User: The target is a Cro/C1-type HTH domain-containing protein from Desulfobacterales, possibly just one domain of it.

Target sequence: MIRFEKGSDNIFKYLGLKNPDERLAKAKTASMIYDIIEDRKLTRKEAGHILGITLTEISDIINGRLDDFSMEQMFSFLRALDQDIDIIVRPKEQNKARLSLSYAGPRPCAGI

Starting minibinder: SNPHLEYIQMNIALEYFKKNPGVSASLLEALAKTLDEIGVLFDDDDDDDDDDDDEDAAIAALLERAFEIFKQLVAEMEEQQQ

Predicted starting complex, target first:
Amino acid sequence: MIRFEKGSDNIFKYLGLKNPDERLAKAKTASMIYDIIEDRKLTRKEAGHILGITLTEISDIINGRLDDFSMEQMFSFLRALDQDIDIIVRPKEQNKARLSLSYAGPRPCAGI
Amino acid sequence: SNPHLEYIQMNIALEYFKKNPGVSASLLEALAKTLDEIGVLFDDDDDDDDDDDDEDAAIAALLERAFEIFKQLVAEMEEQQQ
């Protein structure tokens, strides 16, 4: 009965998929990678070279085909793009512990 | 407000709908076509590809269309789960 609205934070939770927080975190990481590639005006070939992956894998990231990438690999991609990653764990504030990922500074330099 | 994140989420949701028989095949096809059109715009690697307002507007319009199709698929899925 929950209605999906455009701009909702987590479509996976709305659909009742397993591990919706983890799925969203991975999707956000892919979107950060895309934003950085576009902001730096890297071609897909240049991005693949920097990340050490193929053009097909770059396309997979851009289009959300993420099943073959671990979160550790996605973090490695962000680090190859000169991003620092801090992981901060704190006690839960509500009934269920949450997993959330966000970009800490201004939006990635892909623009405003 | 992040068009690329919206696109990725919908593209994953499309794969979920494909695995759940009973939803309209024509709506699935329409969503897939719309998302493919968006994907072409995000995969565009032309070195003359400035992020101009026309491309941004096209992405926004296609995402609105995809969102309307997605809502219809969700409504069908919820009706079948009753």

Where do they meet?

Reply: Binder helix 1 lies against target Ile11, Phe12, Leu15, Ala27, Ser31 and Asn63. Helix 2 and the following loop meet target Tyr34 and Arg44, while helix 3 covers target Phe4 and Tyr14. None of these binders has been made or tested, so every structure and binding effect is a prediction.

User: Is binding preserved, improved or reduced by I8T+F67I in the binder?

Reply: Reduced, by prediction. Binder Ile8 packs against target Ala27, Ala30 and Gly64, whereas Thr8 keeps only Ala27. Binder Phe67 covers target Phe4, Glu5 and Lys6, but Ile67 merely grazes Arg3. Both mutations shed nonpolar contact, so either could be responsible.

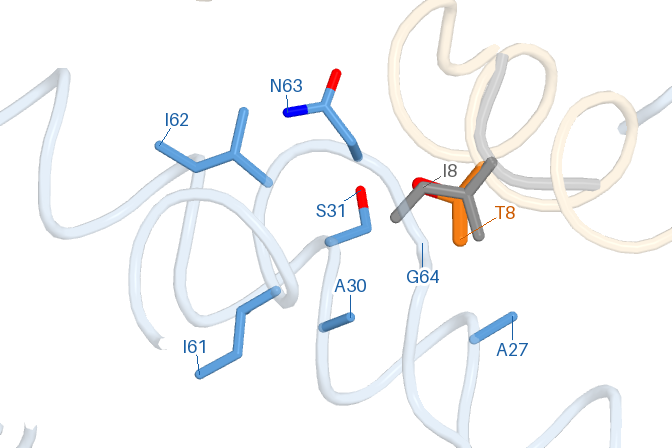
I8T beside target Ala27, Ala30 and Gly64, with the old side chain gray, the new one orange and target residues blue. Only one of the repeated predictions is pictured each time, with dashes for its possible hydrogen bonds; only those that persist from model to model count as bonds in the text.

User: Does I8S+D45Q weaken binding?

Reply: Yes, sharply in the model. Small, polar Ser8 hardly reaches the target patch that binder Ile8 fills. Binder Asp45 rests against target Thr43 and Arg44 and hydrogen-bonds to the Arg44 backbone, while Gln45 makes no lasting contact. Two anchors loosen together.

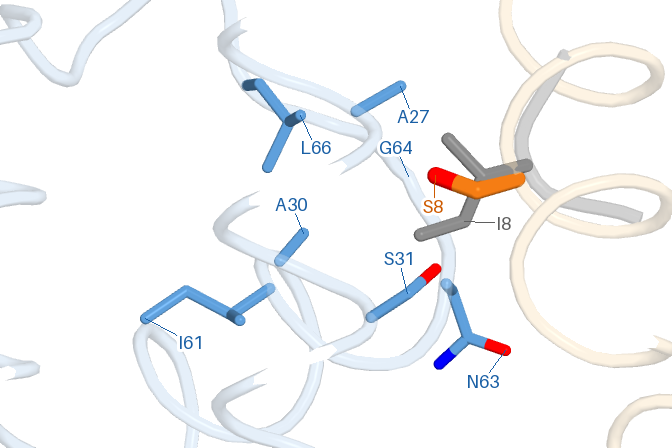
I8S near target Ala27, Ala30, Ser31 and Gly64.

User: Does E15Q gain or lose affinity against the current lead, still the starting design?

Reply: Neither; predicted affinity is conserved. Neither glutamate nor glutamine at binder position 15 engages the target steadily, which probably makes the charge dispensable.

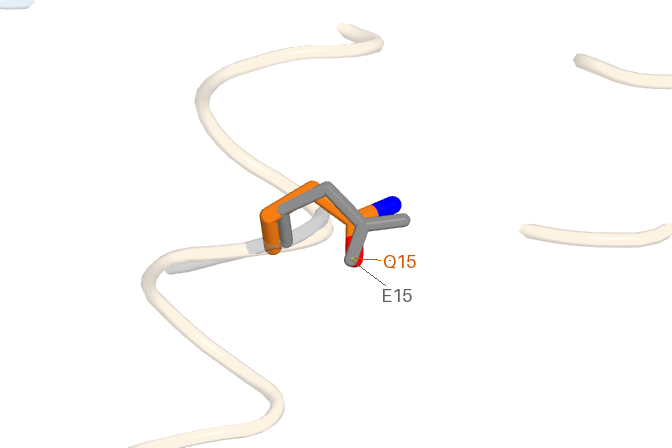
E15Q, with no target residue close enough to draw.

User: Would you expect Y7F+Q82Y to destabilise the complex?

Reply: No, computed stability stays about the same. Binder Phe7 still leans on target Asn63 but lacks tyrosine's hydrogen bond to it, suggesting that bond is expendable. Binder position 82 has no steady contact either way.

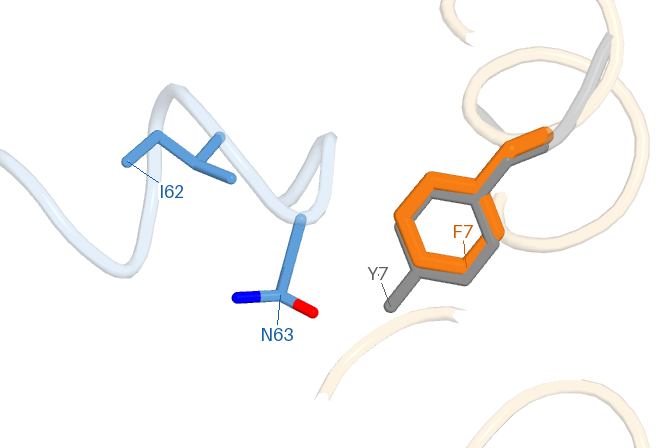
Y7F beside target Ile62 and Asn63.

User: Is the E64A variant a poorer binder than the current lead?

Reply: No, it is predicted to be equivalent. Binder Glu64 only brushes target Lys6, as does Ala64, so the opposite charges seem to contribute little.

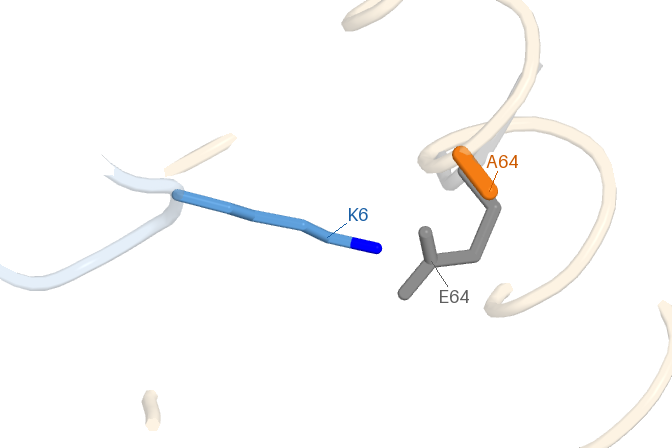
E64A near target Lys6.

User: What happens to binding with N11L+Y16W?

Reply: It is predicted to fall. Binder Asn11 hydrogen-bonds to the backbone of target Asn63, and leucine can only pack there. Binder Trp16 keeps tyrosine's contacts with target Leu15 and Leu17. The lost bond is a plausible cause, though the bulkier ring may also matter.

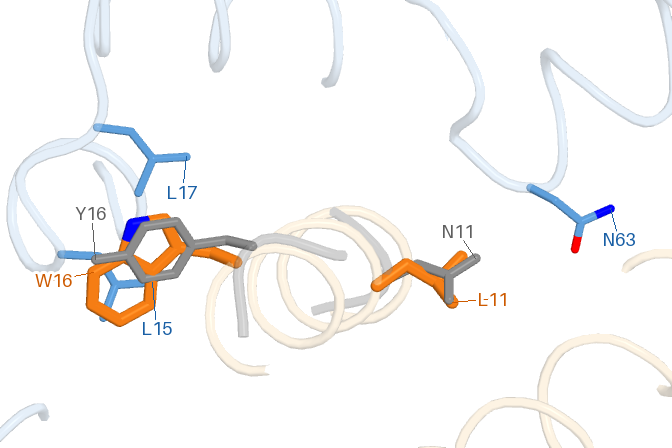
N11L and Y16W with target Asn63, Leu15 and Leu17.

User: Does Q9E weaken binding?

Reply: No, modelled binding looks unaffected. Binder Glu9 stays against target Ile11 and Phe12, but gives up glutamine's Leu24 contact and its hydrogen bond to the Ile11 backbone. New bonds elsewhere, including binder Tyr16 to the target Leu15 backbone, may compensate. The lead is unchanged.

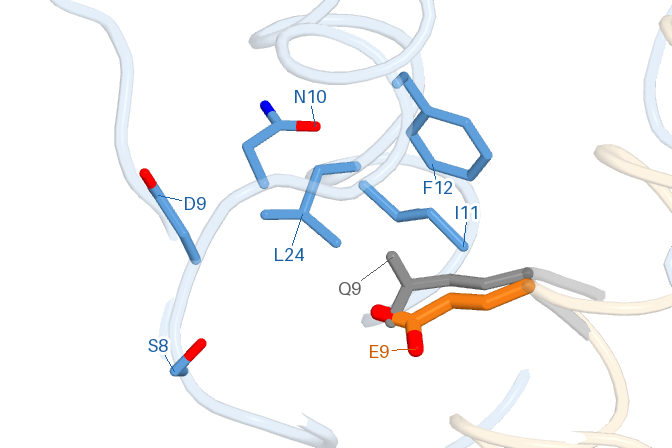
Q9E beside target Ile11, Phe12 and Leu24.

User: Does L5M+F67Y gain or lose affinity?

Reply: Neither, according to the prediction. Binder Met5 covers target Ala27, Lys28 and Ser31 just as leucine does. Binder Tyr67 keeps a ring on target Phe4, trading Glu5 and Lys6 for Arg3 and hydrogen bonds to the Arg3 and Phe4 backbone. Both preserve the character of the original side chain.

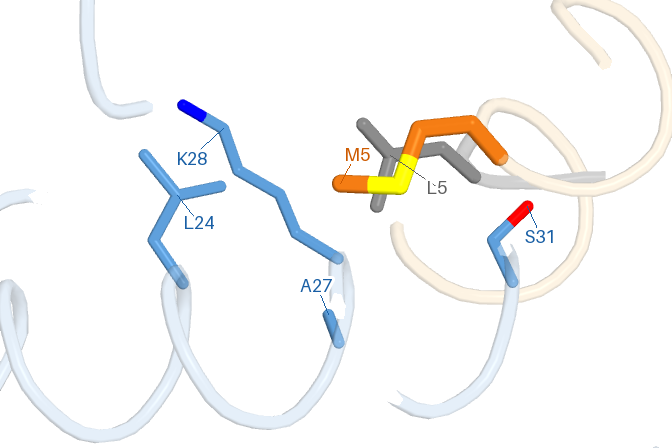
L5M against target Ala27, Lys28 and Ser31.

User: Would you expect Y7Q+D43V to destabilise the complex?

Reply: Yes, it is predicted to be much less stable. Binder Gln7 keeps the hydrogen bond to target Asn63 but loses the ring's packing. Binder Val43 trades aspartate's bond to Asn63 for contact with target Arg44 and Ile62. Removing an acid beside arginine could be costly, but the two effects cannot be separated.

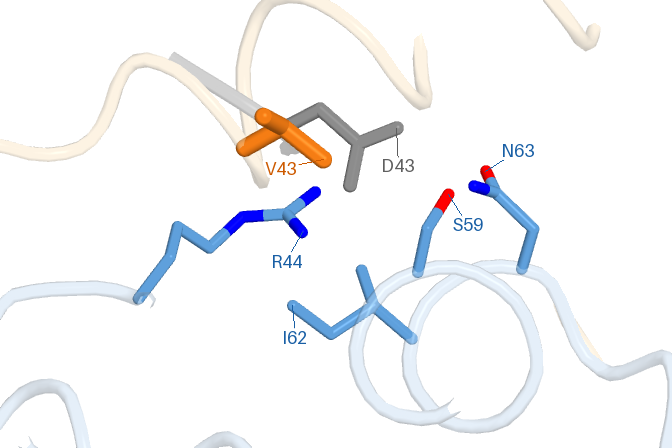
D43V among target Arg44, Ser59, Ile62 and Asn63.

User: Is Q9H+K71I a poorer binder than the current lead?

Reply: Yes, far poorer in the model. Binder His9 retains target Ile11, Phe12 and Leu24 but loses the Ile11 backbone bond. Binder position 71 only skims target Phe4, before and after. Since Q9E loses the same bond harmlessly, the contacts do not explain the drop.

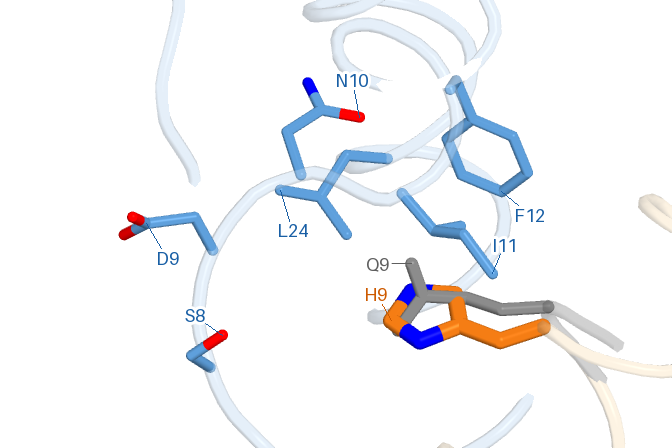
Q9H beside target Ile11, Phe12 and Leu24.

User: Is binding preserved, improved or reduced by K71E?

Reply: Preserved, by prediction. Binder Lys71 grazes target Phe4, and Glu71 grazes Arg3, Phe4 and Tyr14. Such light contact probably explains why the charge reversal is tolerated.

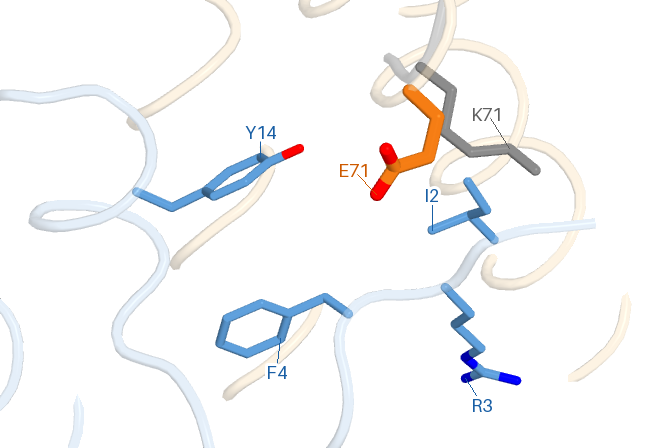
K71E near target Arg3, Phe4 and Tyr14.

User: Does Y7M+V23L weaken binding?

Reply: No, it strengthens predicted binding and becomes the current lead. Binder Met7 packs against target Asn63 without tyrosine's hydrogen bond, and binder position 23 has no steady contact before or after. Binder Asp43 gives up its own bond to Asn63, forms a salt bridge with target Arg44 and settles against Ser59 and Ile62. Flexible methionine may allow this fit, but neither mutation is isolated, and the salt bridge also appears in variants that do not improve.

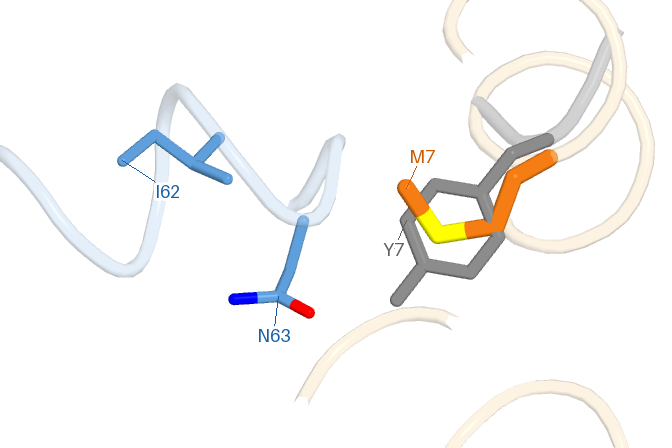
Y7M beside target Ile62 and Asn63.

User: Does I8F+V74M gain or lose affinity against this new lead?

Reply: It is predicted to lose a great deal, and the model cannot place the binder reliably. In the lead, binder Ile8 sits by target Ala27 and Gly64, and binder Val74 by Phe4 and Leu15. Larger side chains might crowd either spot, but the new contacts are unknown.

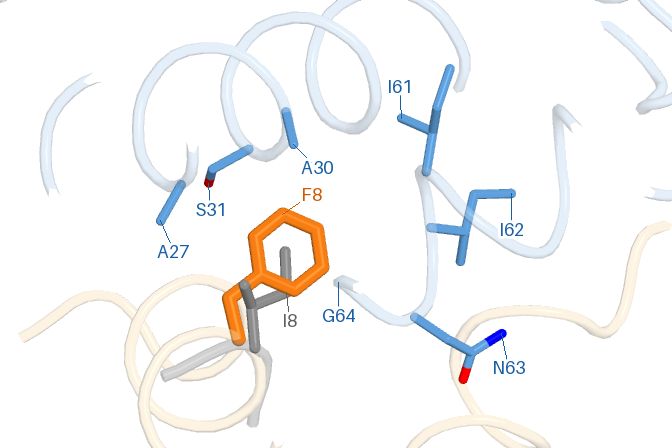
I8F near target Ala27, Ala30 and Gly64.

User: Would you expect Q9E, on the Y7M+V23L background, to destabilise the complex?

Reply: No, the complex is predicted to be stabilised, and this becomes the current lead. Binder Gln9 here already lacks its bond to the target Ile11 backbone. Glu9 keeps Ile11 and Phe12, releases Leu24, and picks up target Met1 and Ile2, hydrogen-bonding to the Ile2 backbone. Engaging the target's N-terminus probably explains the gain, since those contacts are absent when Q9E is neutral in the starting design.

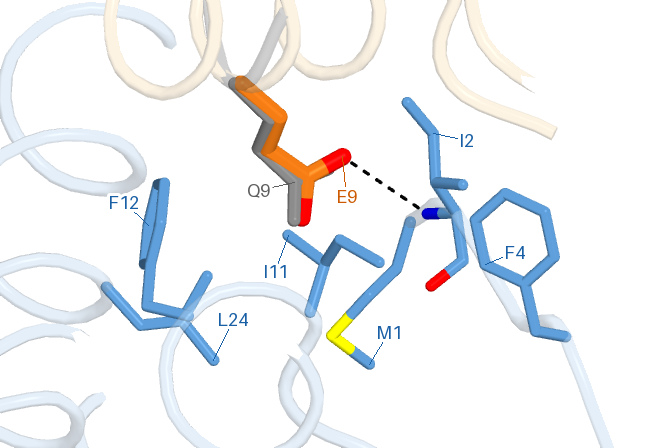
Q9E with target Met1, Ile2, Ile11 and Phe12.

User: Is R65Q a poorer binder than the current lead?

Reply: No, the model finds it equivalent. Binder position 65, in helix 3, makes no lasting target contact as arginine or glutamine.

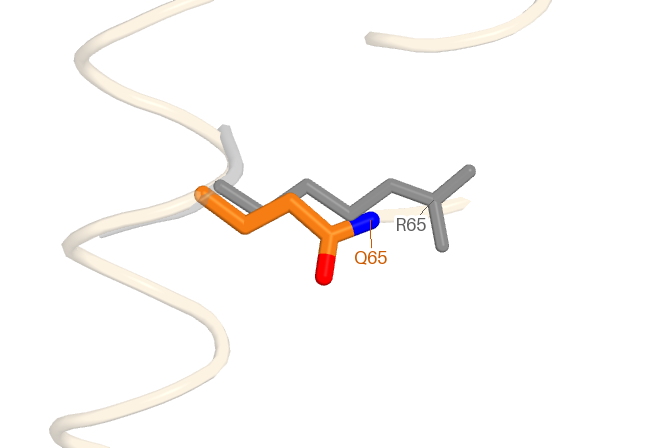
R65Q, with no target residue within drawing range.

User: How does binding respond to E9D+V74M?

Reply: It is predicted to drop steeply. Binder Asp9 keeps target Ile11 and Phe12 but loses Met1, Ile2 and the backbone bond, probably because it is one carbon shorter than glutamate. Binder Met74 keeps target Leu15 but exchanges Phe4 for Tyr14. Both variants containing V74M fare badly, so it may share the blame.

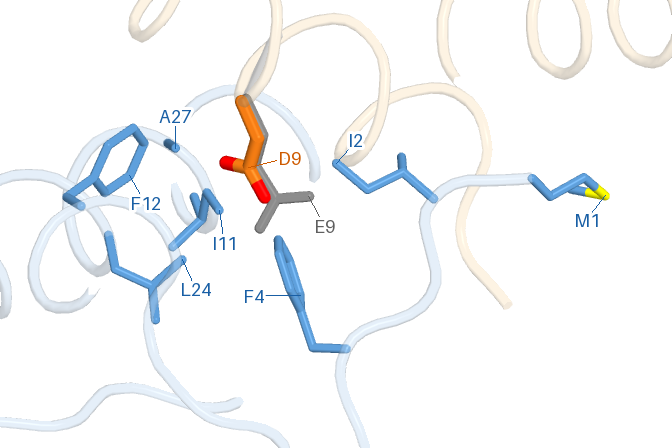
E9D near target Met1, Ile2, Ile11 and Phe12.

User: Which design is best overall?

Reply: The one carrying Y7M+Q9E+V23L. It is predicted to bind far better than the start, with a confidently modelled interface.

Final sequence: SNPHLEMIEMNIALEYFKKNPGLSASLLEALAKTLDEIGVLFDDDDDDDDDDDDEDAAIAALLERAFEIFKQLVAEMEEQQQ

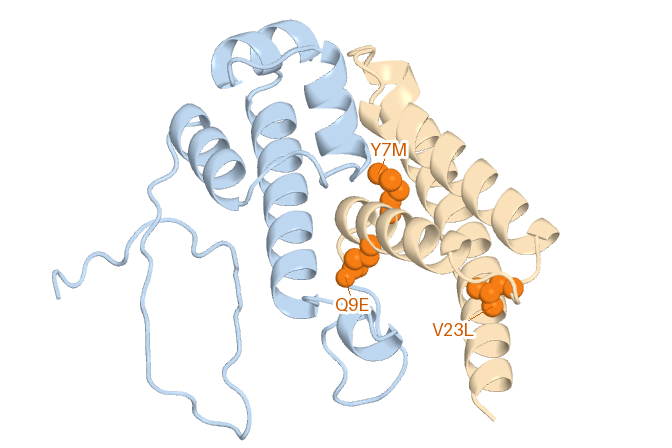
The final complex, with the target pale blue, the binder pale orange and side chains differing from the start as orange spheres.

User: What does this target want from a binder?

Reply: The predictions favor a helix 1 with medium nonpolar side chains, Leu5 or Met5 and Ile8, over the target's Ala27 patch. Binder Glu9 suits the reach to the target Ile2 backbone. At target Asn63, they favor packing from binder Met7, introduced with Leu23, and a backbone hydrogen bond from binder Asn11. Binder His4 holds target Ser31 and Ile62, though it is never varied.

They also favor binder Asp43 and Asp45 beside target Arg44, an aromatic at binder position 67 against target Phe4, and compact Val74 against target Phe4 and Leu15. Binder positions 15, 64, 65 and 71 tolerate the charge changes tried.

The evidence on what to avoid comes from paired mutations, so it is tentative. The predictions disfavor small polar or bulky aromatic residues at binder position 8, histidine or aspartate at 9, loss of the acids at 43 and 45, loss of the ring at 67, and methionine at 74.